The starting design was an 86-residue minibinder for a YadA-like family protein from Yersinia, and the modelling could not settle where it sat on that target. Nothing described here was made or assayed, so all structures and effects on binding are predictions.

Target sequence: MYADSNSSQTLKTANSYTDVTVSNSTKKATRESNQYTDHKFSQLDNRLDKLDKRVDKGLASSAALNSLFQPYGVGKVNFTAGVGGYRSSQALAIGSGYRVNESVAFKAGVAYAGSSNVMYNASFNIEWYII

Starting binder: SPAIRAAVEAAFEAARNLEPLVEHLELIDDDDPDRRVTLDPTVEPPPPEDPNGPVNVNLPFQFTGESPEAVVDIMREALDVIEANQ

Here is the predicted structure of the unmutated complex.
Amino acid sequence: MYADSNSSQTLKTANSYTDVTVSNSTKKATRESNQYTDHKFSQLDNRLDKLDKRVDKGLASSAALNSLFQPYGVGKVNFTAGVGGYRSSQALAIGSGYRVNESVAFKAGVAYAGSSNVMYNASFNIEWYII
Amino acid sequence: SPAIRAAVEAAFEAARNLEPLVEHLELIDDDDPDRRVTLDPTVEPPPPEDPNGPVNVNLPFQFTGESPEAVVDIMREALDVIEANQ
Repeated sequence: MYADSNSSQTLKTANSYTDVTVSNSTKKATRESNQYTDHKFSQLDNRLDKLDKRVDKGLASSAALNSLFQPYGVGKVNFTAGVGGYRSSQALAIGSGYRVNESVAFKAGVAYAGSSNVMYNASFNIEWYII
Repeated sequence: SPAIRAAVEAAFEAARNLEPLVEHLELIDDDDPDRRVTLDPTVEPPPPEDPNGPVNVNLPFQFTGESPEAVVDIMREALDVIEANQ
């Protein structure tokens, strides 16, 4: 009789403590999982932003290199410069070339878009007349 | 004009004849995304003072990379492919 009352009270107290402990552990685990997930998404966002800026600088550099003039005079060396932009990125290019004859010319250039973004280009052109 | 049409057709045919080289170089670019090869034929009309004059066709080969060594390597590979296909 007395033991039955104490056993019932002890069981109710143990069950209540267990319920609170499980609830608190679940909330802690959920919070820690959410913090880890938020951190990983922030890291991905930073990496995506860096990639986006790198692509924009590459496009600006390509535009700048594409603006460089080829050498027109046979036997002449030229020096040419241009700027290019894409969205919020800008690049400066410089280049030089040499025209071997009426059909063949060479050109080389370099573009700088900031933050160690450097792009190199070399080309040769073959041209002829059609009558 | 017939001369301009013929020049465009010649430039397109020249580019098509180089298609196996471009495909091979594109596979090299897939292995190293810092390398680029482009072929962009253009046509220049005759000057206004001689509208019946010849049409000029340009066939530029461009090699792009992140370093001078990368550009030289791509150019050397392209020359090797051209020699192998002769």

The first candidate carried V57A, in the binder's third strand, and was predicted to be neutral. Its model did show a pose, with Ala57 sharing a backbone hydrogen bond with the target's Trp128 and lying against Trp128 and Ile130. That brought no clear advantage, and the starting design remained the incumbent, the best design so far.

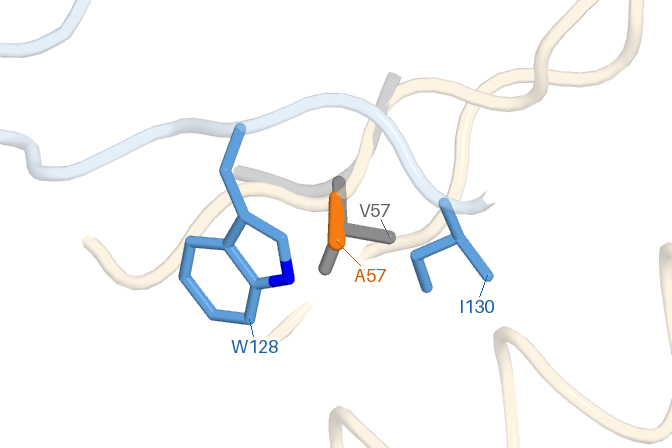
V57A near target Trp128 and Ile130, with the old side chain in gray, the new one in orange and target residues in blue. These views use one predicted model apiece and draw its polar contacts as dashes; the text counts only contacts that most of the models share.

With N56K in the third strand and I82V in the second helix, predicted affinity increased. The binder now had a defined pose: Lys56 formed a salt bridge with the target's Glu127 and rested against Tyr129, while Val82 touched the target's Phe124. Lysine suits such a site because its tip is positive and its hydrocarbon stem can lie along an aromatic ring. The two contributions could not be separated, and both mutations entered the new incumbent.

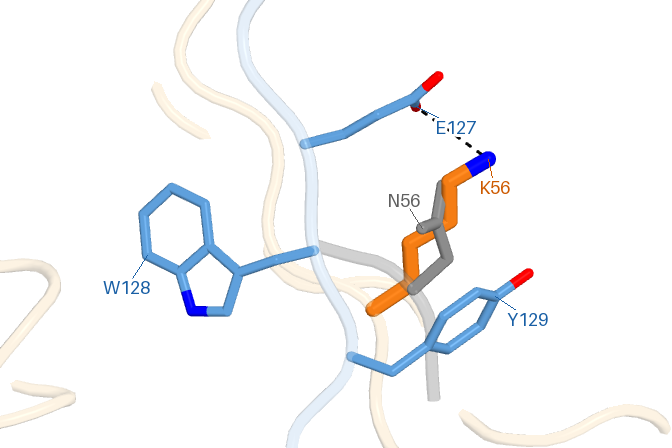
N56K with target Glu127, Trp128 and Tyr129.

N58K, further along the same strand, was predicted to impair binding. Asn58 had only grazed the target's Asn125, Ile126 and Glu127, yet with lysine there the pose became uncertain. A second positive charge near Glu127 was evidently no automatic gain.

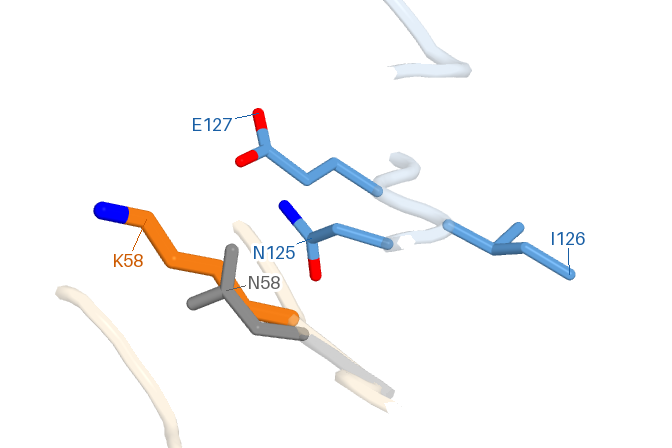
N58K with target Asn125, Ile126 and Glu127.

The modelled interaction got much weaker with K56I, and no reliable pose remained. Isoleucine is short, branched and uncharged, so it could not reproduce the salt bridge to the target's Glu127. This suggested that hydrophobic bulk alone was a poor substitute for Lys56.

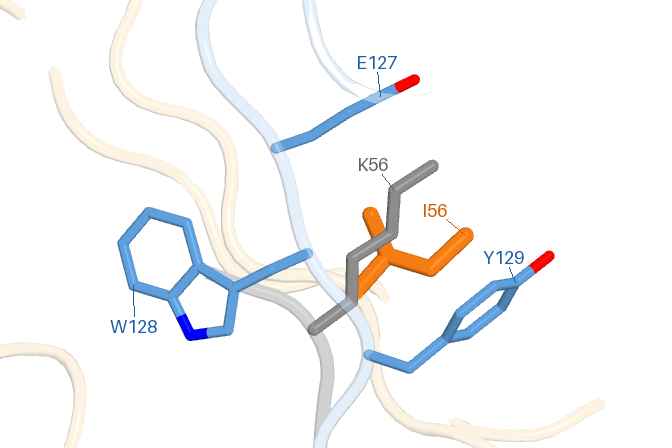
K56I with target Glu127, Trp128 and Tyr129.

N58Y was predicted to diminish binding. Tyr58 made fuller contact with the target's Glu127 than asparagine had, and the backbone of binder Leu59 gained a hydrogen bond to Asn125. However, binder Ala15, Leu18 and Met75 lost their contacts with target Trp128, Ile130 and Ala122, respectively. The large ring may have shifted the binder, costing more elsewhere than it gained locally.

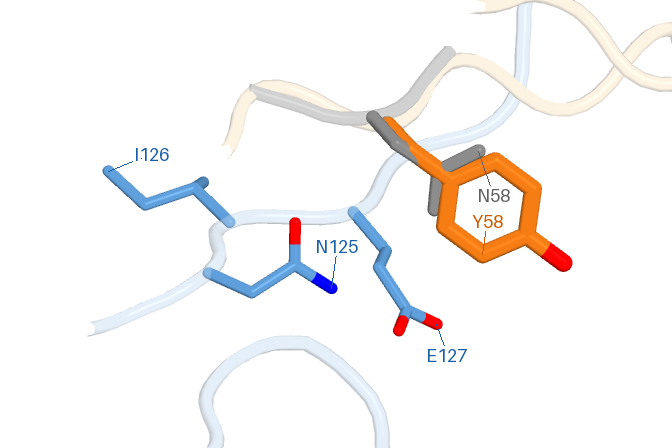
N58Y with target Asn125, Ile126 and Glu127.

Together, V55P in the loop before the third strand and P60T and F63L within it left predicted affinity about unchanged. Pro55 kept valine's backbone hydrogen bond to the target's Ile130 and added side-chain contact, while Thr60 hydrogen-bonded to Asn125, which proline had scarcely reached. Leu63 gained a backbone bond to Asn121 but lost phenylalanine's contact with Phe124. Gains and losses may have cancelled, and the incumbent stayed.

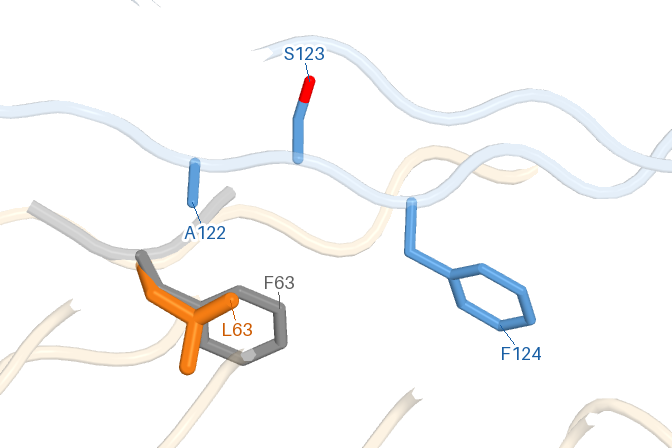
F63L with target Ala122, Ser123 and Phe124.

L59V lowered predicted affinity. Leu59 had paired its backbone with the target's Ile126 and laid its side chain against Trp128, whereas the valine variant could not be placed with confidence. Valine generally favors strands, but here it may have been too short to cover the tryptophan.

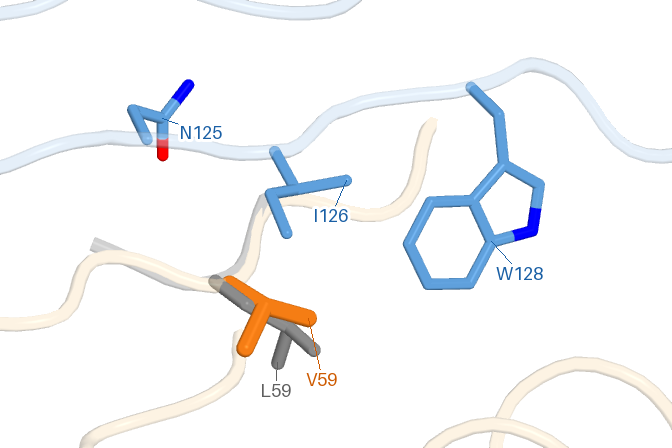
L59V with target Asn125, Ile126 and Trp128.

The combination of V55P and F63L was predicted to be strongly deleterious, and its pose was unresolved. Loss of the ring contact between binder Phe63 and target Phe124 was a plausible cause, though neither mutation was isolated. This candidate differed from the neutral triple only in lacking P60T, which implied that Thr60 had compensated for the pair.

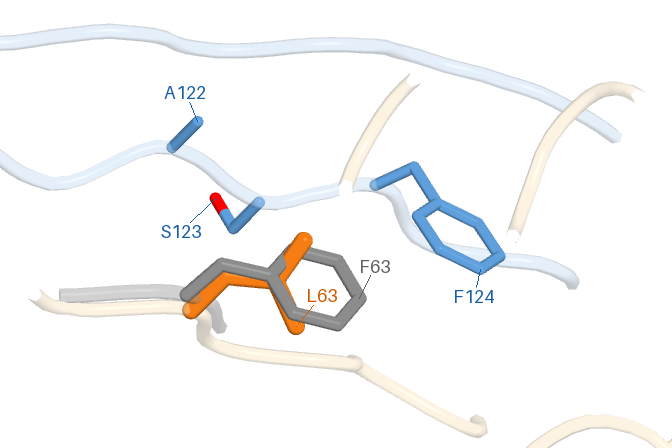
F63L with target Ala122, Ser123 and Phe124.

When N58K was combined with F63L, the modelled interaction got weaker. The candidate gave up both the light contacts of Asn58 and the Phe63 ring beside the target's Phe124, and it found no dependable pose. Since N58K had been unfavorable alone, this said little about leucine.

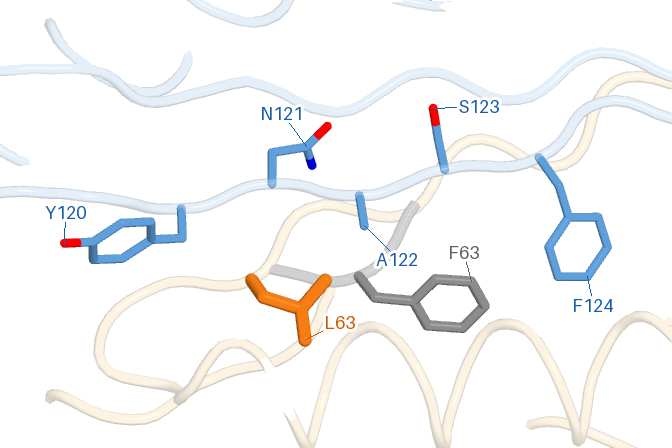
F63L, laid onto the earlier design's pose, with the target stretch from Tyr120 to Phe124.

P68I, in the second helix, was predicted to be deleterious. Pro68 had sat against the target's Tyr120, and without it the pose was in doubt. Proline often stacks well on aromatic rings and also constrains the backbone, so isoleucine may have sacrificed either benefit.

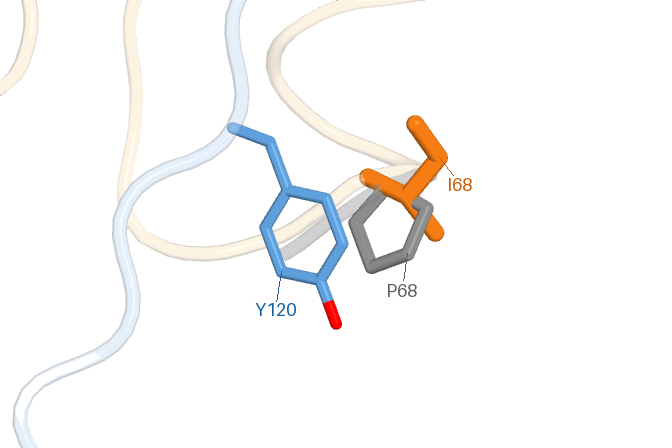
P68I with target Tyr120.

Predicted affinity decreased sharply for F63L with E66D, and the binder's placement became uncertain. Glu66, in a loop, had only brushed the target's Val118 and Tyr120, whereas Phe63 had engaged Ala122 through its backbone and Phe124 through its ring. Suspicion again fell on position 63, although the shorter aspartate could have contributed.

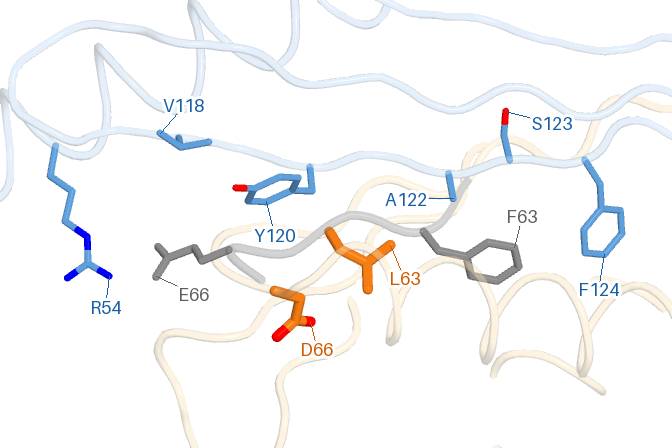
F63L and E66D, laid onto the earlier design's pose, with target residues including Val118, Tyr120, Ala122 and Phe124.

F63K was predicted to impair binding severely, leaving no trustworthy pose. Here position 63 changed alone, and a flexible, charged chain replaced the ring that had met the target's Phe124. The result supported a need for nonpolar, probably aromatic, contact at this site.

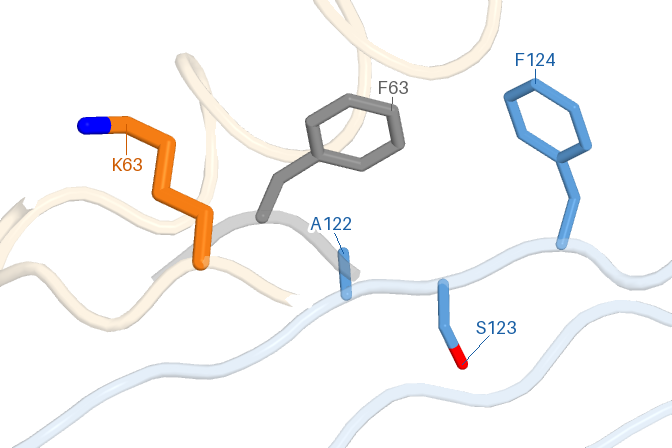
F63K, laid onto the earlier design's pose, with target Ala122, Ser123 and Phe124.

The next candidate joined L21S, N58T and S67N, and was predicted to boost binding. Thr58 settled against the target's Glu127 more fully than asparagine had. Position 21, in the first strand, had no lasting target contact before or after, and loop residue 67 lost its faint touch on Tyr120. Elsewhere, binder Met75 reached target Ser123 and binder Val71 left Tyr120. A compact, strand-favoring threonine might fit where lysine and tyrosine had not, but the credit belonged to the group, and all three mutations were carried forward.

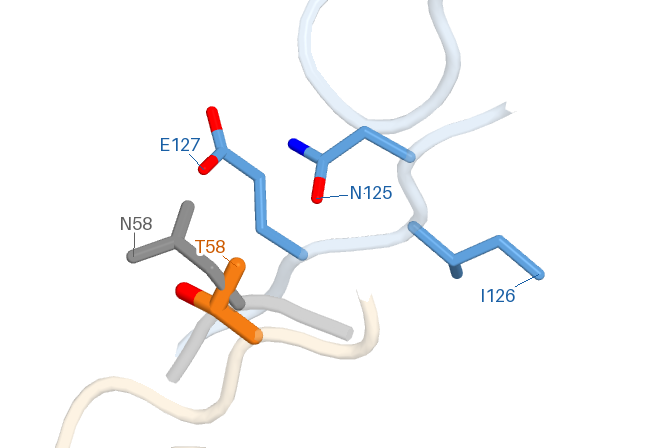
N58T with target Asn125, Ile126 and Glu127.

L59W weakened the modelled interaction. Like leucine, tryptophan kept the backbone bond to the target's Ile126 and touched Trp128, so the contacts did not explain the decline. With smaller valine also unfavorable, leucine's size and shape seemed a good match.

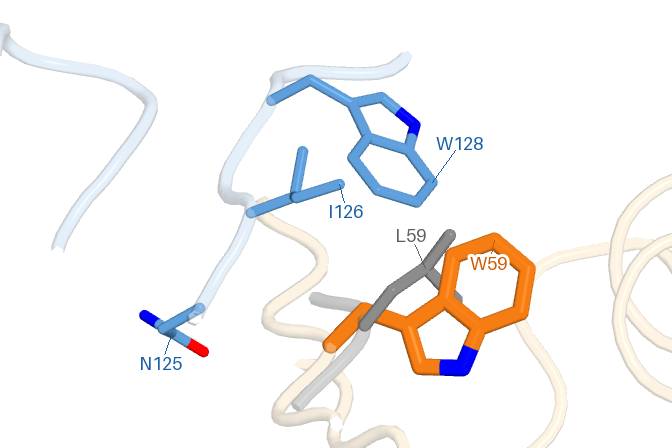
L59W with target Asn125, Ile126 and Trp128.

V55P on its own was predicted to be beneficial and joined the incumbent. Pro55 preserved the backbone hydrogen bond to the target's Ile130 and added nonpolar contact with it, while binder Phe12 came against Trp128. Proline can still accept a hydrogen bond through its carbonyl, and its rigidity may have steadied the loop entering the strand. Its earlier showing alongside F63L, on a different background, had been a poor guide to its effect alone.

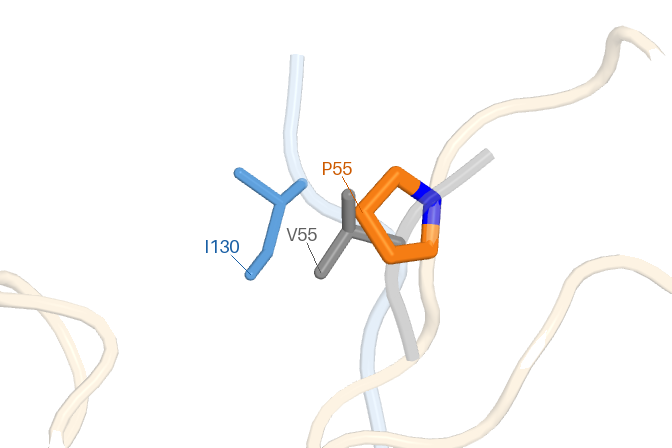
V55P with target Ile130.

Predicted affinity increased with P60T, which was also retained. Pro60 had been only marginally in contact with the target's Phe124 and Asn125, whereas Thr60 lay against Asn125. Binder Gln62 gained a hydrogen bond to Asn121, although binder Ala78 lost touch with Phe124. Proline lacks an amide hydrogen and tends to distort the middle of a strand, so threonine probably allowed more regular pairing.

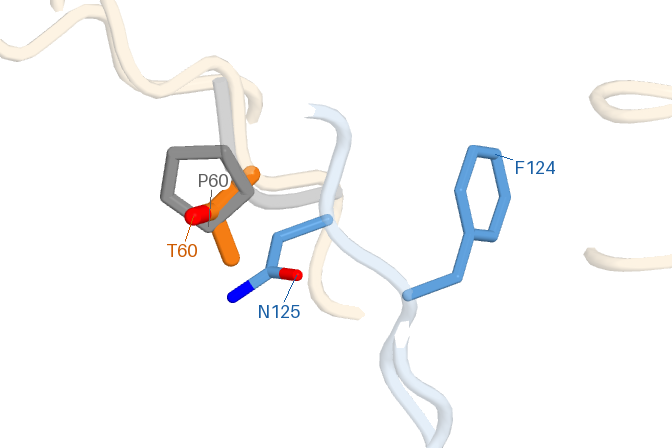
P60T with target Phe124 and Asn125.

P46T, L59Q and F61Y together made no appreciable difference to predicted binding. Loop residue 46 lost its contact with the target's Ile130, Gln59 traded leucine's nonpolar contact with Trp128 for a hydrogen bond, and Tyr61 kept phenylalanine's backbone and ring contacts with Phe124. Binder Glu49 gained a hydrogen bond to Tyr129, and the bond to Asn121 passed from Gln62 to the backbone of Phe63. The exchanges appeared to balance, and none was adopted.

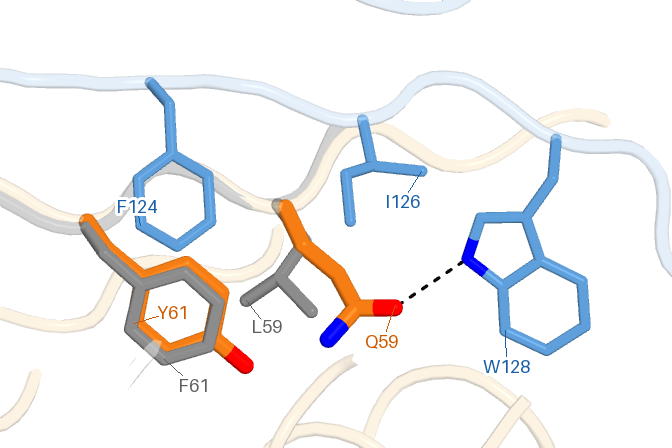
L59Q and F61Y with target Phe124, Ile126 and Trp128.

With V57I and F63I, the modelled interaction got far weaker. Ile57 reproduced valine's contacts with the target's Trp128 and Ile130. Ile63 kept the backbone bond to Ala122 and added one to Asn121, but no longer touched Phe124. New contacts from binder Ala78 and Val82 did not rescue the candidate. The missing ring fitted the earlier pattern, though a cost from Ile57 could not be excluded.

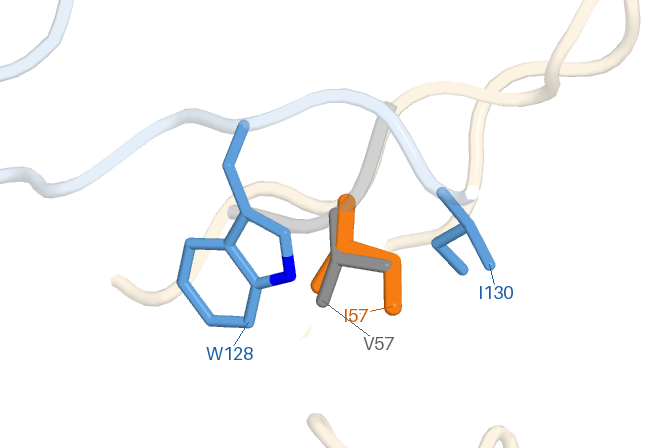
V57I with target Trp128 and Ile130.

The best design overall was therefore the incumbent established by P60T, carrying L21S, V55P, N56K, N58T, P60T, S67N and I82V. It had a confidently modelled interface and was predicted to bind far better than the start.

Final binder: SPAIRAAVEAAFEAARNLEPSVEHLELIDDDDPDRRVTLDPTVEPPPPEDPNGPPKVTLTFQFTGENPEAVVDIMREALDVVEANQ

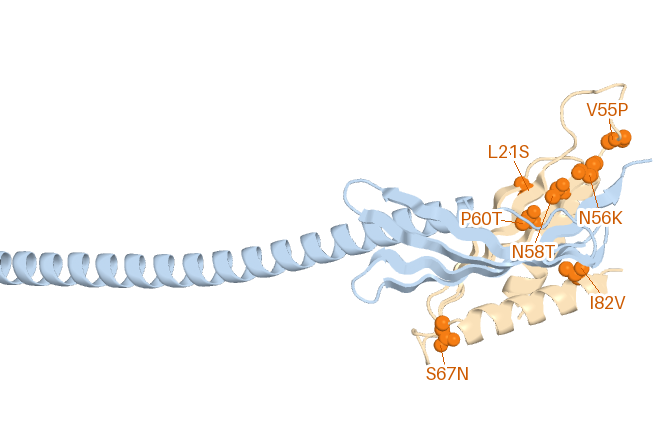
The final complex, with the target in pale blue, the binder in pale orange and side chains that differ from the start as orange spheres.

The predictions favored a binder that paired backbone to backbone with the target from Tyr120 to Ile130, through binder positions 55, 57, 59, 61, 63 and 65. Nonpolar side chains accompanied that pairing: Pro55, Val57 and Leu59 covered target Ile130 and Trp128, while Phe61 and Phe63 met Phe124. The second helix added Met75, Leu79 and Val82 around Phe124, and Pro68 against Tyr120.

On the strand's other face, the predictions favored polar residues, with Lys56 bridging to target Glu127, compact threonines at 58 and 60, and Gln62 and Thr64 hydrogen-bonding to Asn121. They argued against isoleucine at 56 or 68, lysine or tyrosine at 58, valine or tryptophan at 59, and proline at 60. They also discouraged removing the ring at 63, since no candidate that did so improved predicted binding.